User: Here are a nanobody and its target, a helix-turn-helix domain-containing protein from Providencia.

Target: MKSNIDVSILISNELKKLREKTGLTTKEFSEIIKKKPQQLYRYEKGVNRIDIDTVIIYLRALDILPIDFFEEIDQKIELKKSNERFF

Starting nanobody: QVQLVESGGGLVQAGGSLRLSCAASRRSDSIHQSAWFRQAPGKEREFVAKIILKIGKKTYGDSVKGRFTISRDNAEYLVYLQMDSLKPEDTAVYYCAAGKRLMISVSEENFDYWGQGTQVTVSS

How does the nanobody sit?

Reply: All structures and binding effects here are inferred by computation, not observed. Numbering is sequential along each chain, not an antibody scheme.

The binder's CDR3 lies across two helix ends. Its L102 rests against target T22, L24, I32 and A61, K100 and R101 touch target D63, and I104 makes a backbone hydrogen bond with target K21. CDR2 covers target L24, E28, E31 and I32, while H32 in CDR1 meets target A61. This design is the first reference, and any variant that outscores the reference replaces it.

User: What does H32F+K100R+R101S+M103L do?

Reply: H32 touches target A61, K100 and R101 touch D63, and M103 only grazes K21 and T22. The variant is predicted to bind better and becomes the reference. F32 adds target I32, R100 forms a salt bridge with D63, S101 hydrogen-bonds to the L62 backbone, and L103 contacts L18, K21, T22, L62 and I64. Binder L102 also gains target F29 and a backbone hydrogen bond with A61. The loop probably seats more snugly, though no single substitution can take the credit.

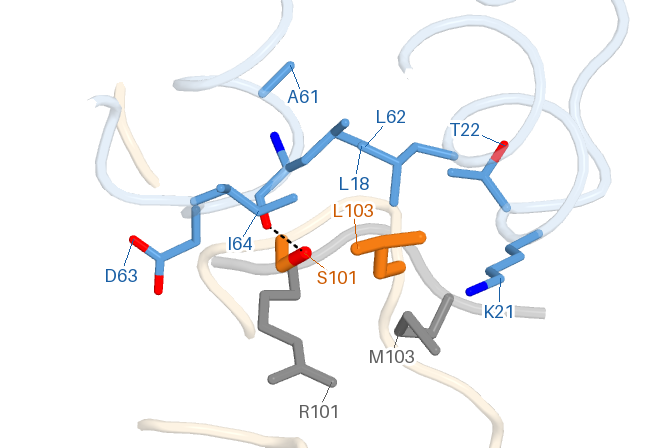
M103L and R101S near target K21, T22, L62 and D63, with old side chains gray, new ones orange and target residues blue. Here and below, any dashes link polar atoms that lie close in one sampled model; a bond that most other predictions lack is treated as absent in the text.

User: What about S101A?

Reply: S101 touches target L62 and hydrogen-bonds to its backbone. Computed binding goes down sharply, and no reliable pose emerges. Alanine lacks the hydroxyl, which may anchor the loop.

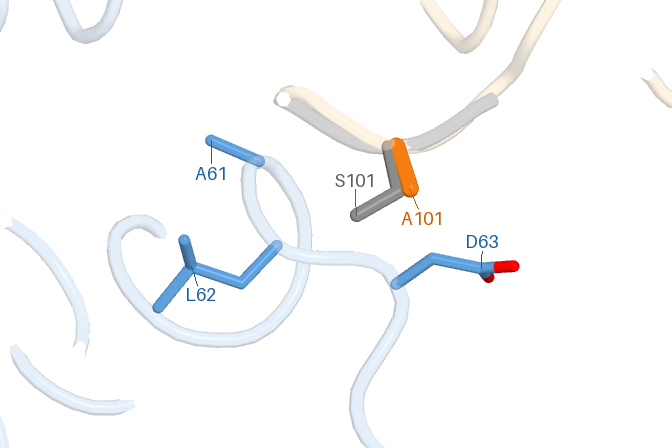
S101A beside target A61, L62 and D63.

User: And L102I?

Reply: L102 sits among target T22, L24, F29, I32 and A61. This is a large predicted loss, with the binder's placement uncertain. Isoleucine is equally hydrophobic but branches nearer the backbone, so shape seems to matter.

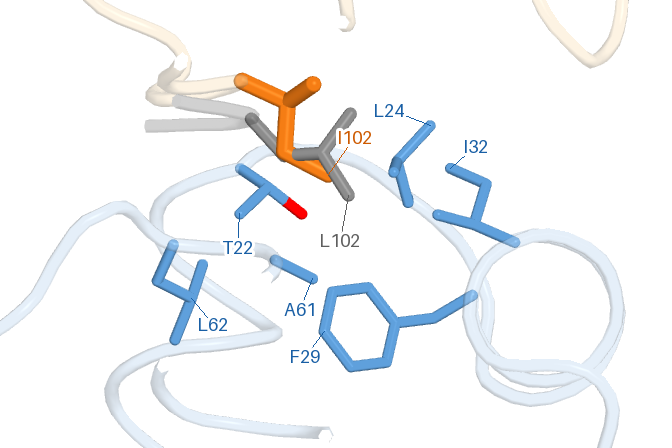
L102I among target T22, L24, F29, I32 and A61.

User: How does L102Y fare?

Reply: It replaces the same leucine in that largely nonpolar pocket, and is predicted to destabilize the complex greatly. No dependable pose results; a rigid ring with a polar tip probably fits the space poorly.

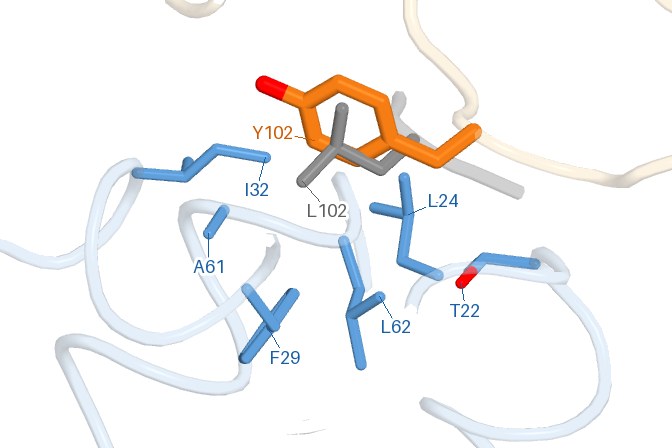
L102Y among target T22, L24, F29, I32 and A61.

User: What happens with K57N+R100K+L103H?

Reply: K57 and R100 form salt bridges with target E28 and D63, respectively, and L103 covers the patch around L62. The variant is far inferior by the score and has no settled pose. Removing a charge, reshaping another and making a hydrophobic contact polar could each contribute.

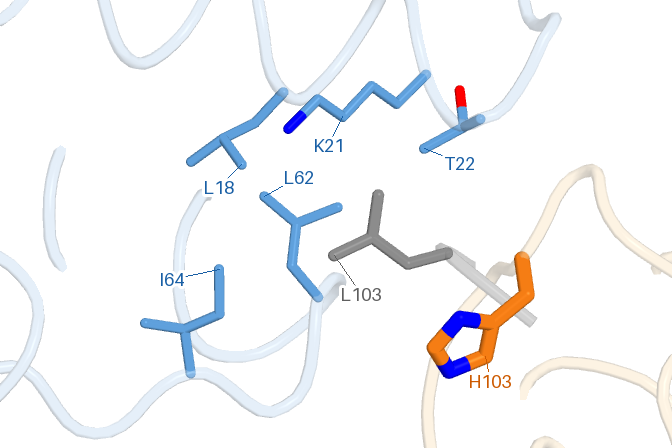
L103H, with the variant laid onto the reference pose, near target L18, K21, T22, L62 and I64.

User: And S101W?

Reply: This replaces the serine bonded to the target's L62 backbone. The variant is predicted to bind far worse, with no trustworthy placement. Tryptophan loses the hydroxyl and probably crowds the site.

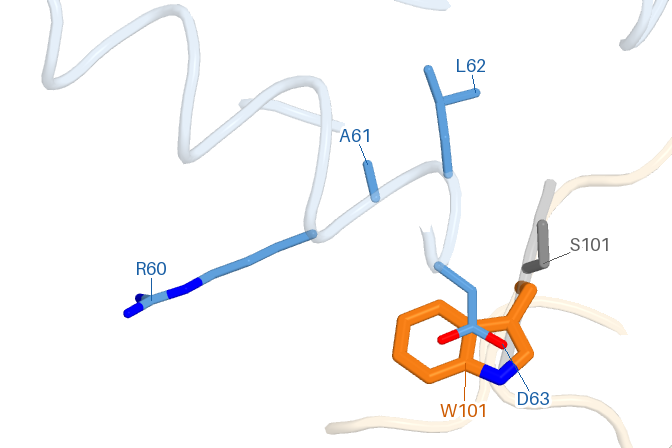
S101W beside target R60, A61, L62 and D63.

User: What does N110D do?

Reply: N110, in CDR3, has no consistent target contact. The substitution gives a predicted gain and joins the reference. D110 makes no steady contact either, and binder L103 slips off target I64, so the contacts do not explain the result.

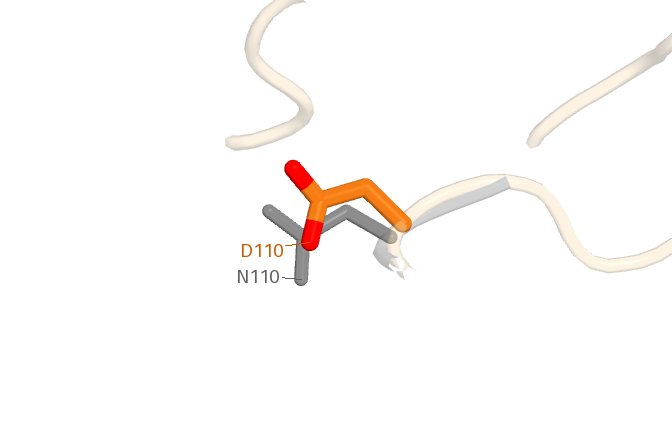
N110D, with no target residue close enough to draw.

User: How about I52V+K54A+K58T?

Reply: In CDR2, I52 touches target L24, K54 touches I32, and K58 has no lasting contact. This set is predicted to stabilize the complex and is carried forward. V52 and A54 both meet target I32, T58 stays clear, and binder K57 gains a hydrogen bond to the target's G23 backbone. Smaller side chains may let the loop settle closer, though their effects cannot be separated.

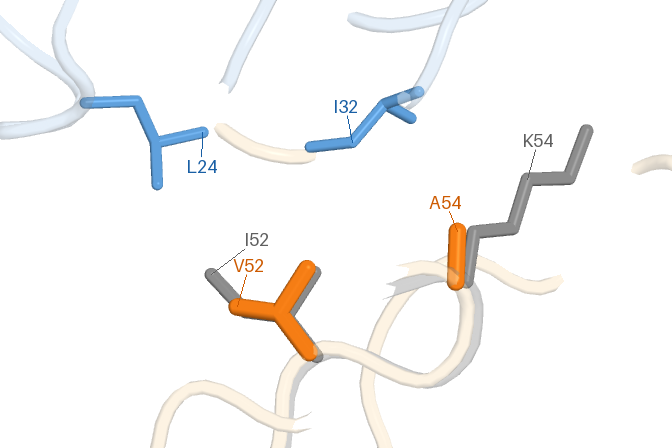
I52V and K54A near target L24 and I32.

User: What of F32W+V52Y+R100H+L103Y?

Reply: Binder F32 and V52 share target I32, R100 pairs with D63, and L103 lies by K21, T22 and L62, with a borderline reach to I64. The predicted loss is large, leaving no convincing pose. Bulkier rings may crowd the interface, and mostly neutral histidine is a poor salt-bridge partner.

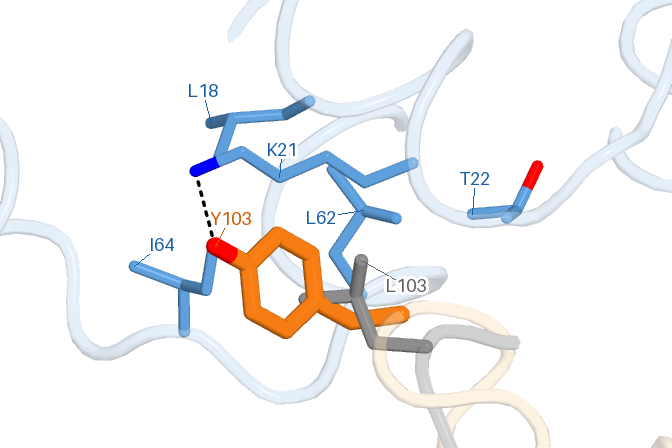
L103Y near target L18, K21, T22, L62 and I64.

User: And F32I+V52T+L102V?

Reply: All three original residues touch target I32, and F32 and L102 also touch A61. Computed binding goes down steeply, and the pose is unresolved. Smaller or more polar side chains plausibly weaken this hydrophobic cluster.

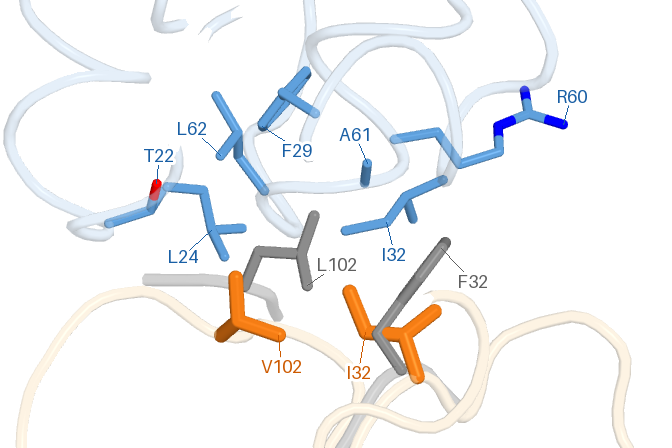
L102V and F32I, with the variant laid onto the reference pose, near target L24, F29, I32 and A61.

User: What does S101T give?

Reply: The serine's partner is again the target's L62 backbone. Threonine is predicted to bind much worse, with no clear pose. It keeps a hydroxyl, so that group alone is not enough; the added methyl may clash or turn it away.

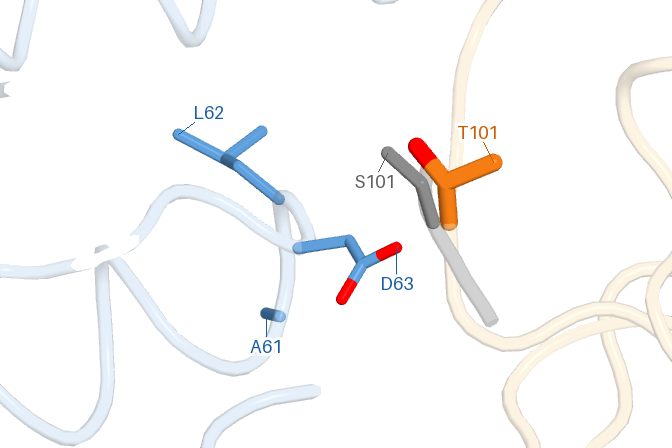
S101T beside target A61, L62 and D63.

User: How does F32Y+V52Y+L102V compare?

Reply: These residues cluster around target I32, with L102 also reaching L24 and F29. The variant is far inferior by the score. Y32 keeps target I32 and A61, Y52 adds L24, and V102 trades L24 for L62 while retaining its backbone bond. So much is preserved that the contacts hardly explain a drop this size.

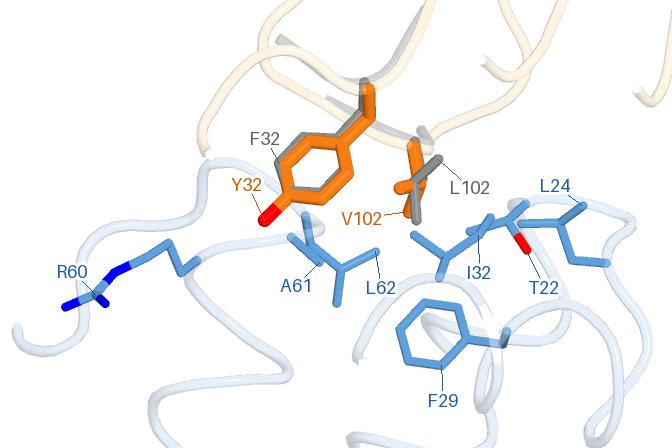
L102V and F32Y near target L24, F29, I32 and A61.

User: What about S101A on the current reference?

Reply: S101 still bonds to the target's L62 backbone. Alanine again brings a large predicted loss and an uncertain pose, suggesting that the intervening substitutions do not compensate for the hydroxyl.

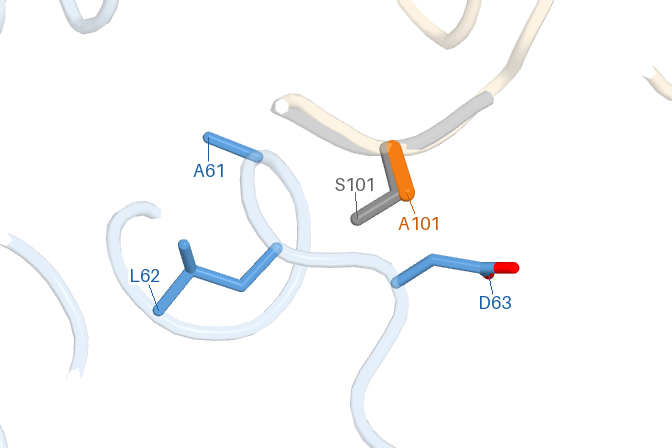
S101A next to target A61, L62 and D63.

User: And I55L?

Reply: I55 lies against target E28, E31 and I32. Computed binding goes down. Leucine keeps those partners and binder I104 picks up target T22, but K57 loses its bond to the target's G23 backbone. The different branching may nudge CDR2 out of position.

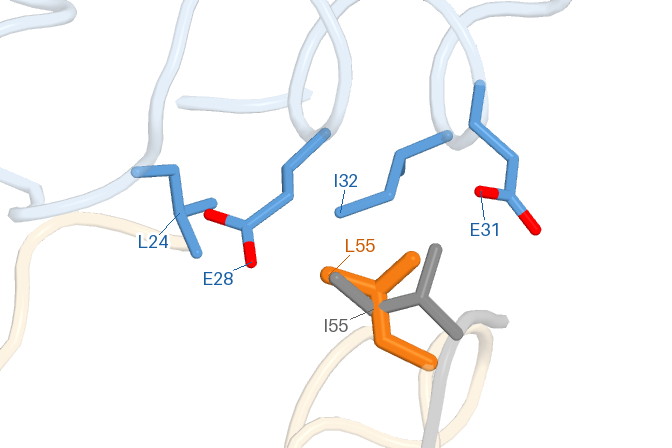
I55L near target L24, E28, E31 and I32.

User: What does L103M do?

Reply: L103 touches target K21, T22, L62 and I64. Restoring methionine is predicted to destabilize the complex. M103 keeps only K21 and L62, and binder L102 also loses target T22. Branched leucine probably fills this patch better than a slender, flexible chain.

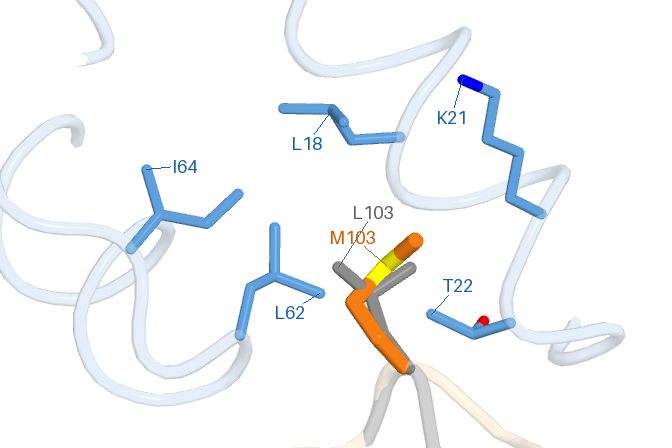
L103M near target K21, T22, L62 and I64.

User: How about F32M+R100K+S101N+L103E?

Reply: F32 touches target I32 and A61, R100 pairs with D63, and S101 and L103 both meet L62. The variant is predicted to bind far worse, with no credible pose. A negative charge on a largely hydrophobic patch is one possible cause among the four changes.

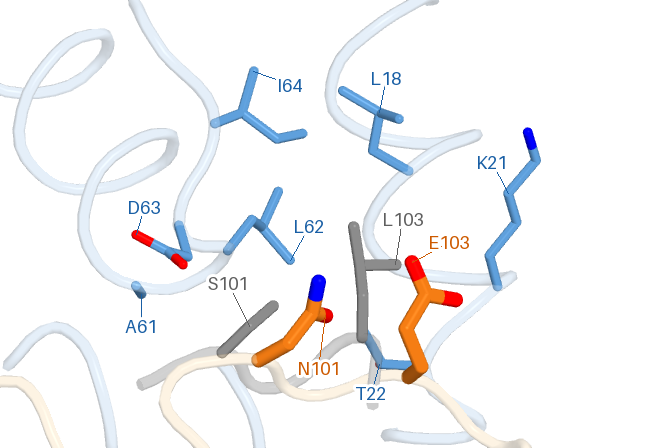
L103E and S101N near target K21, T22, L62 and D63.

User: And I104A?

Reply: In this reference, I104 no longer holds a steady target contact. Alanine is superior by the score and is kept. It has no steady contact either, so the reason is unclear from the interface.

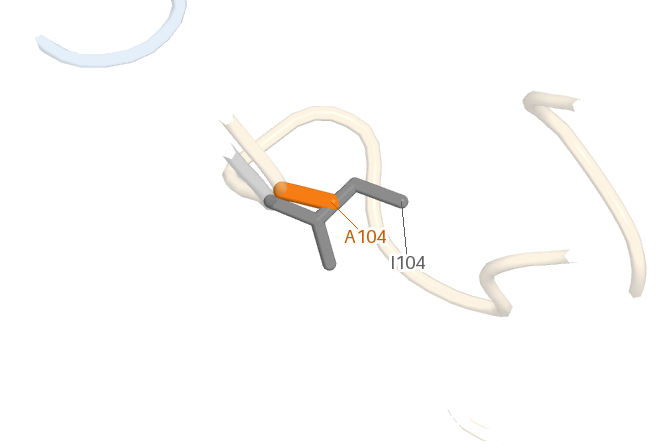
I104A, with no target residue near enough to draw.

User: What happens with F32K+R100K+S101R+L103I?

Reply: The original residues hold target I32 and A61, D63, the L62 backbone, and the K21/T22 patch, respectively. Computed binding goes down a long way. K32 keeps only target A61, K100 and R101 merely brush D63, and I103 skims K21 and T22. Binder V52 loses target I32, and L102 loses A61 along with its backbone bond. A104 gains backbone bonds to target K21 and T22, apparently too little to offset the loosened core.

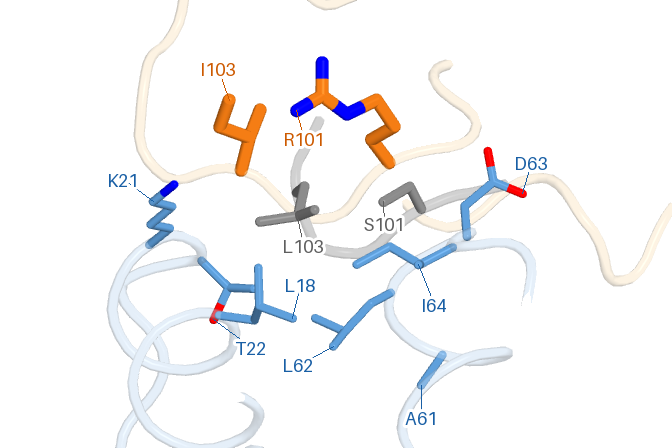
L103I and S101R near target K21, T22, L62 and D63.

User: And F32L+K57L+S101T+L102I?

Reply: F32 and L102 flank target I32 and A61, K57 pairs with E28, and S101 bonds to L62. This is a heavy predicted loss, without a reliable pose. S101T and L102I each scored poorly alone, so little can be inferred about the other two.

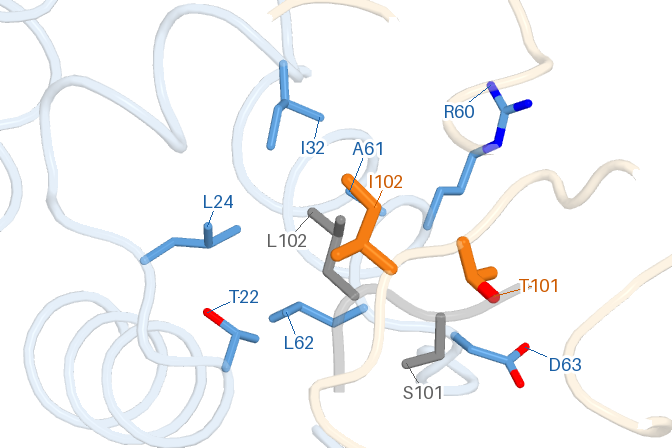
L102I and S101T near target L24, I32, A61 and L62.

User: Which design is best overall, and what does this target want?

Reply: The best carries H32F+I52V+K54A+K58T+K100R+R101S+M103L+I104A+N110D. It is predicted to bind far better than the start, with a confidently modelled interface.

Final nanobody: QVQLVESGGGLVQAGGSLRLSCAASRRSDSIFQSAWFRQAPGKEREFVAKIVLAIGKTTYGDSVKGRFTISRDNAEYLVYLQMDSLKPEDTAVYYCAAGRSLLASVSEEDFDYWGQGTQVTVSS

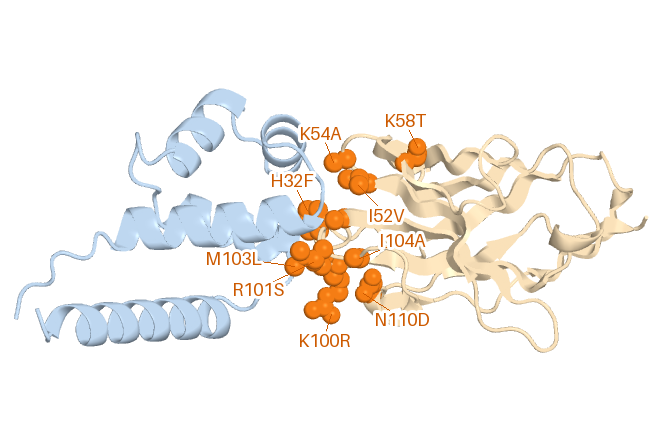
The final complex, with the target pale blue, the binder pale orange and side chains that differ from the start as orange spheres.

The predictions favor a closely fitted CDR3: a small hydroxyl-bearing serine at binder position 101 for the target's L62 backbone, leucine at 102 in the pocket lined by target L24, F29, I32 and A61, and leucine at 103 over target K21, T22 and L62. Isoleucine is preferred to leucine at binder position 55.

Around this core, the best design sets F32 and the small V52 and A54 against target I32, with positive K57 and R100 facing target E28 and D63. These were only varied in combination, so their individual value is less certain. A104 and D110 help the score without steady contacts, while binder D112 remains near target D63, a possible repulsion left untested.

The predictions argue against removing the hydroxyl or adding bulk at 101, and against isoleucine or tyrosine at 102. Variants that put large rings at 52 or polar groups at 103 also score poorly, though always alongside other changes.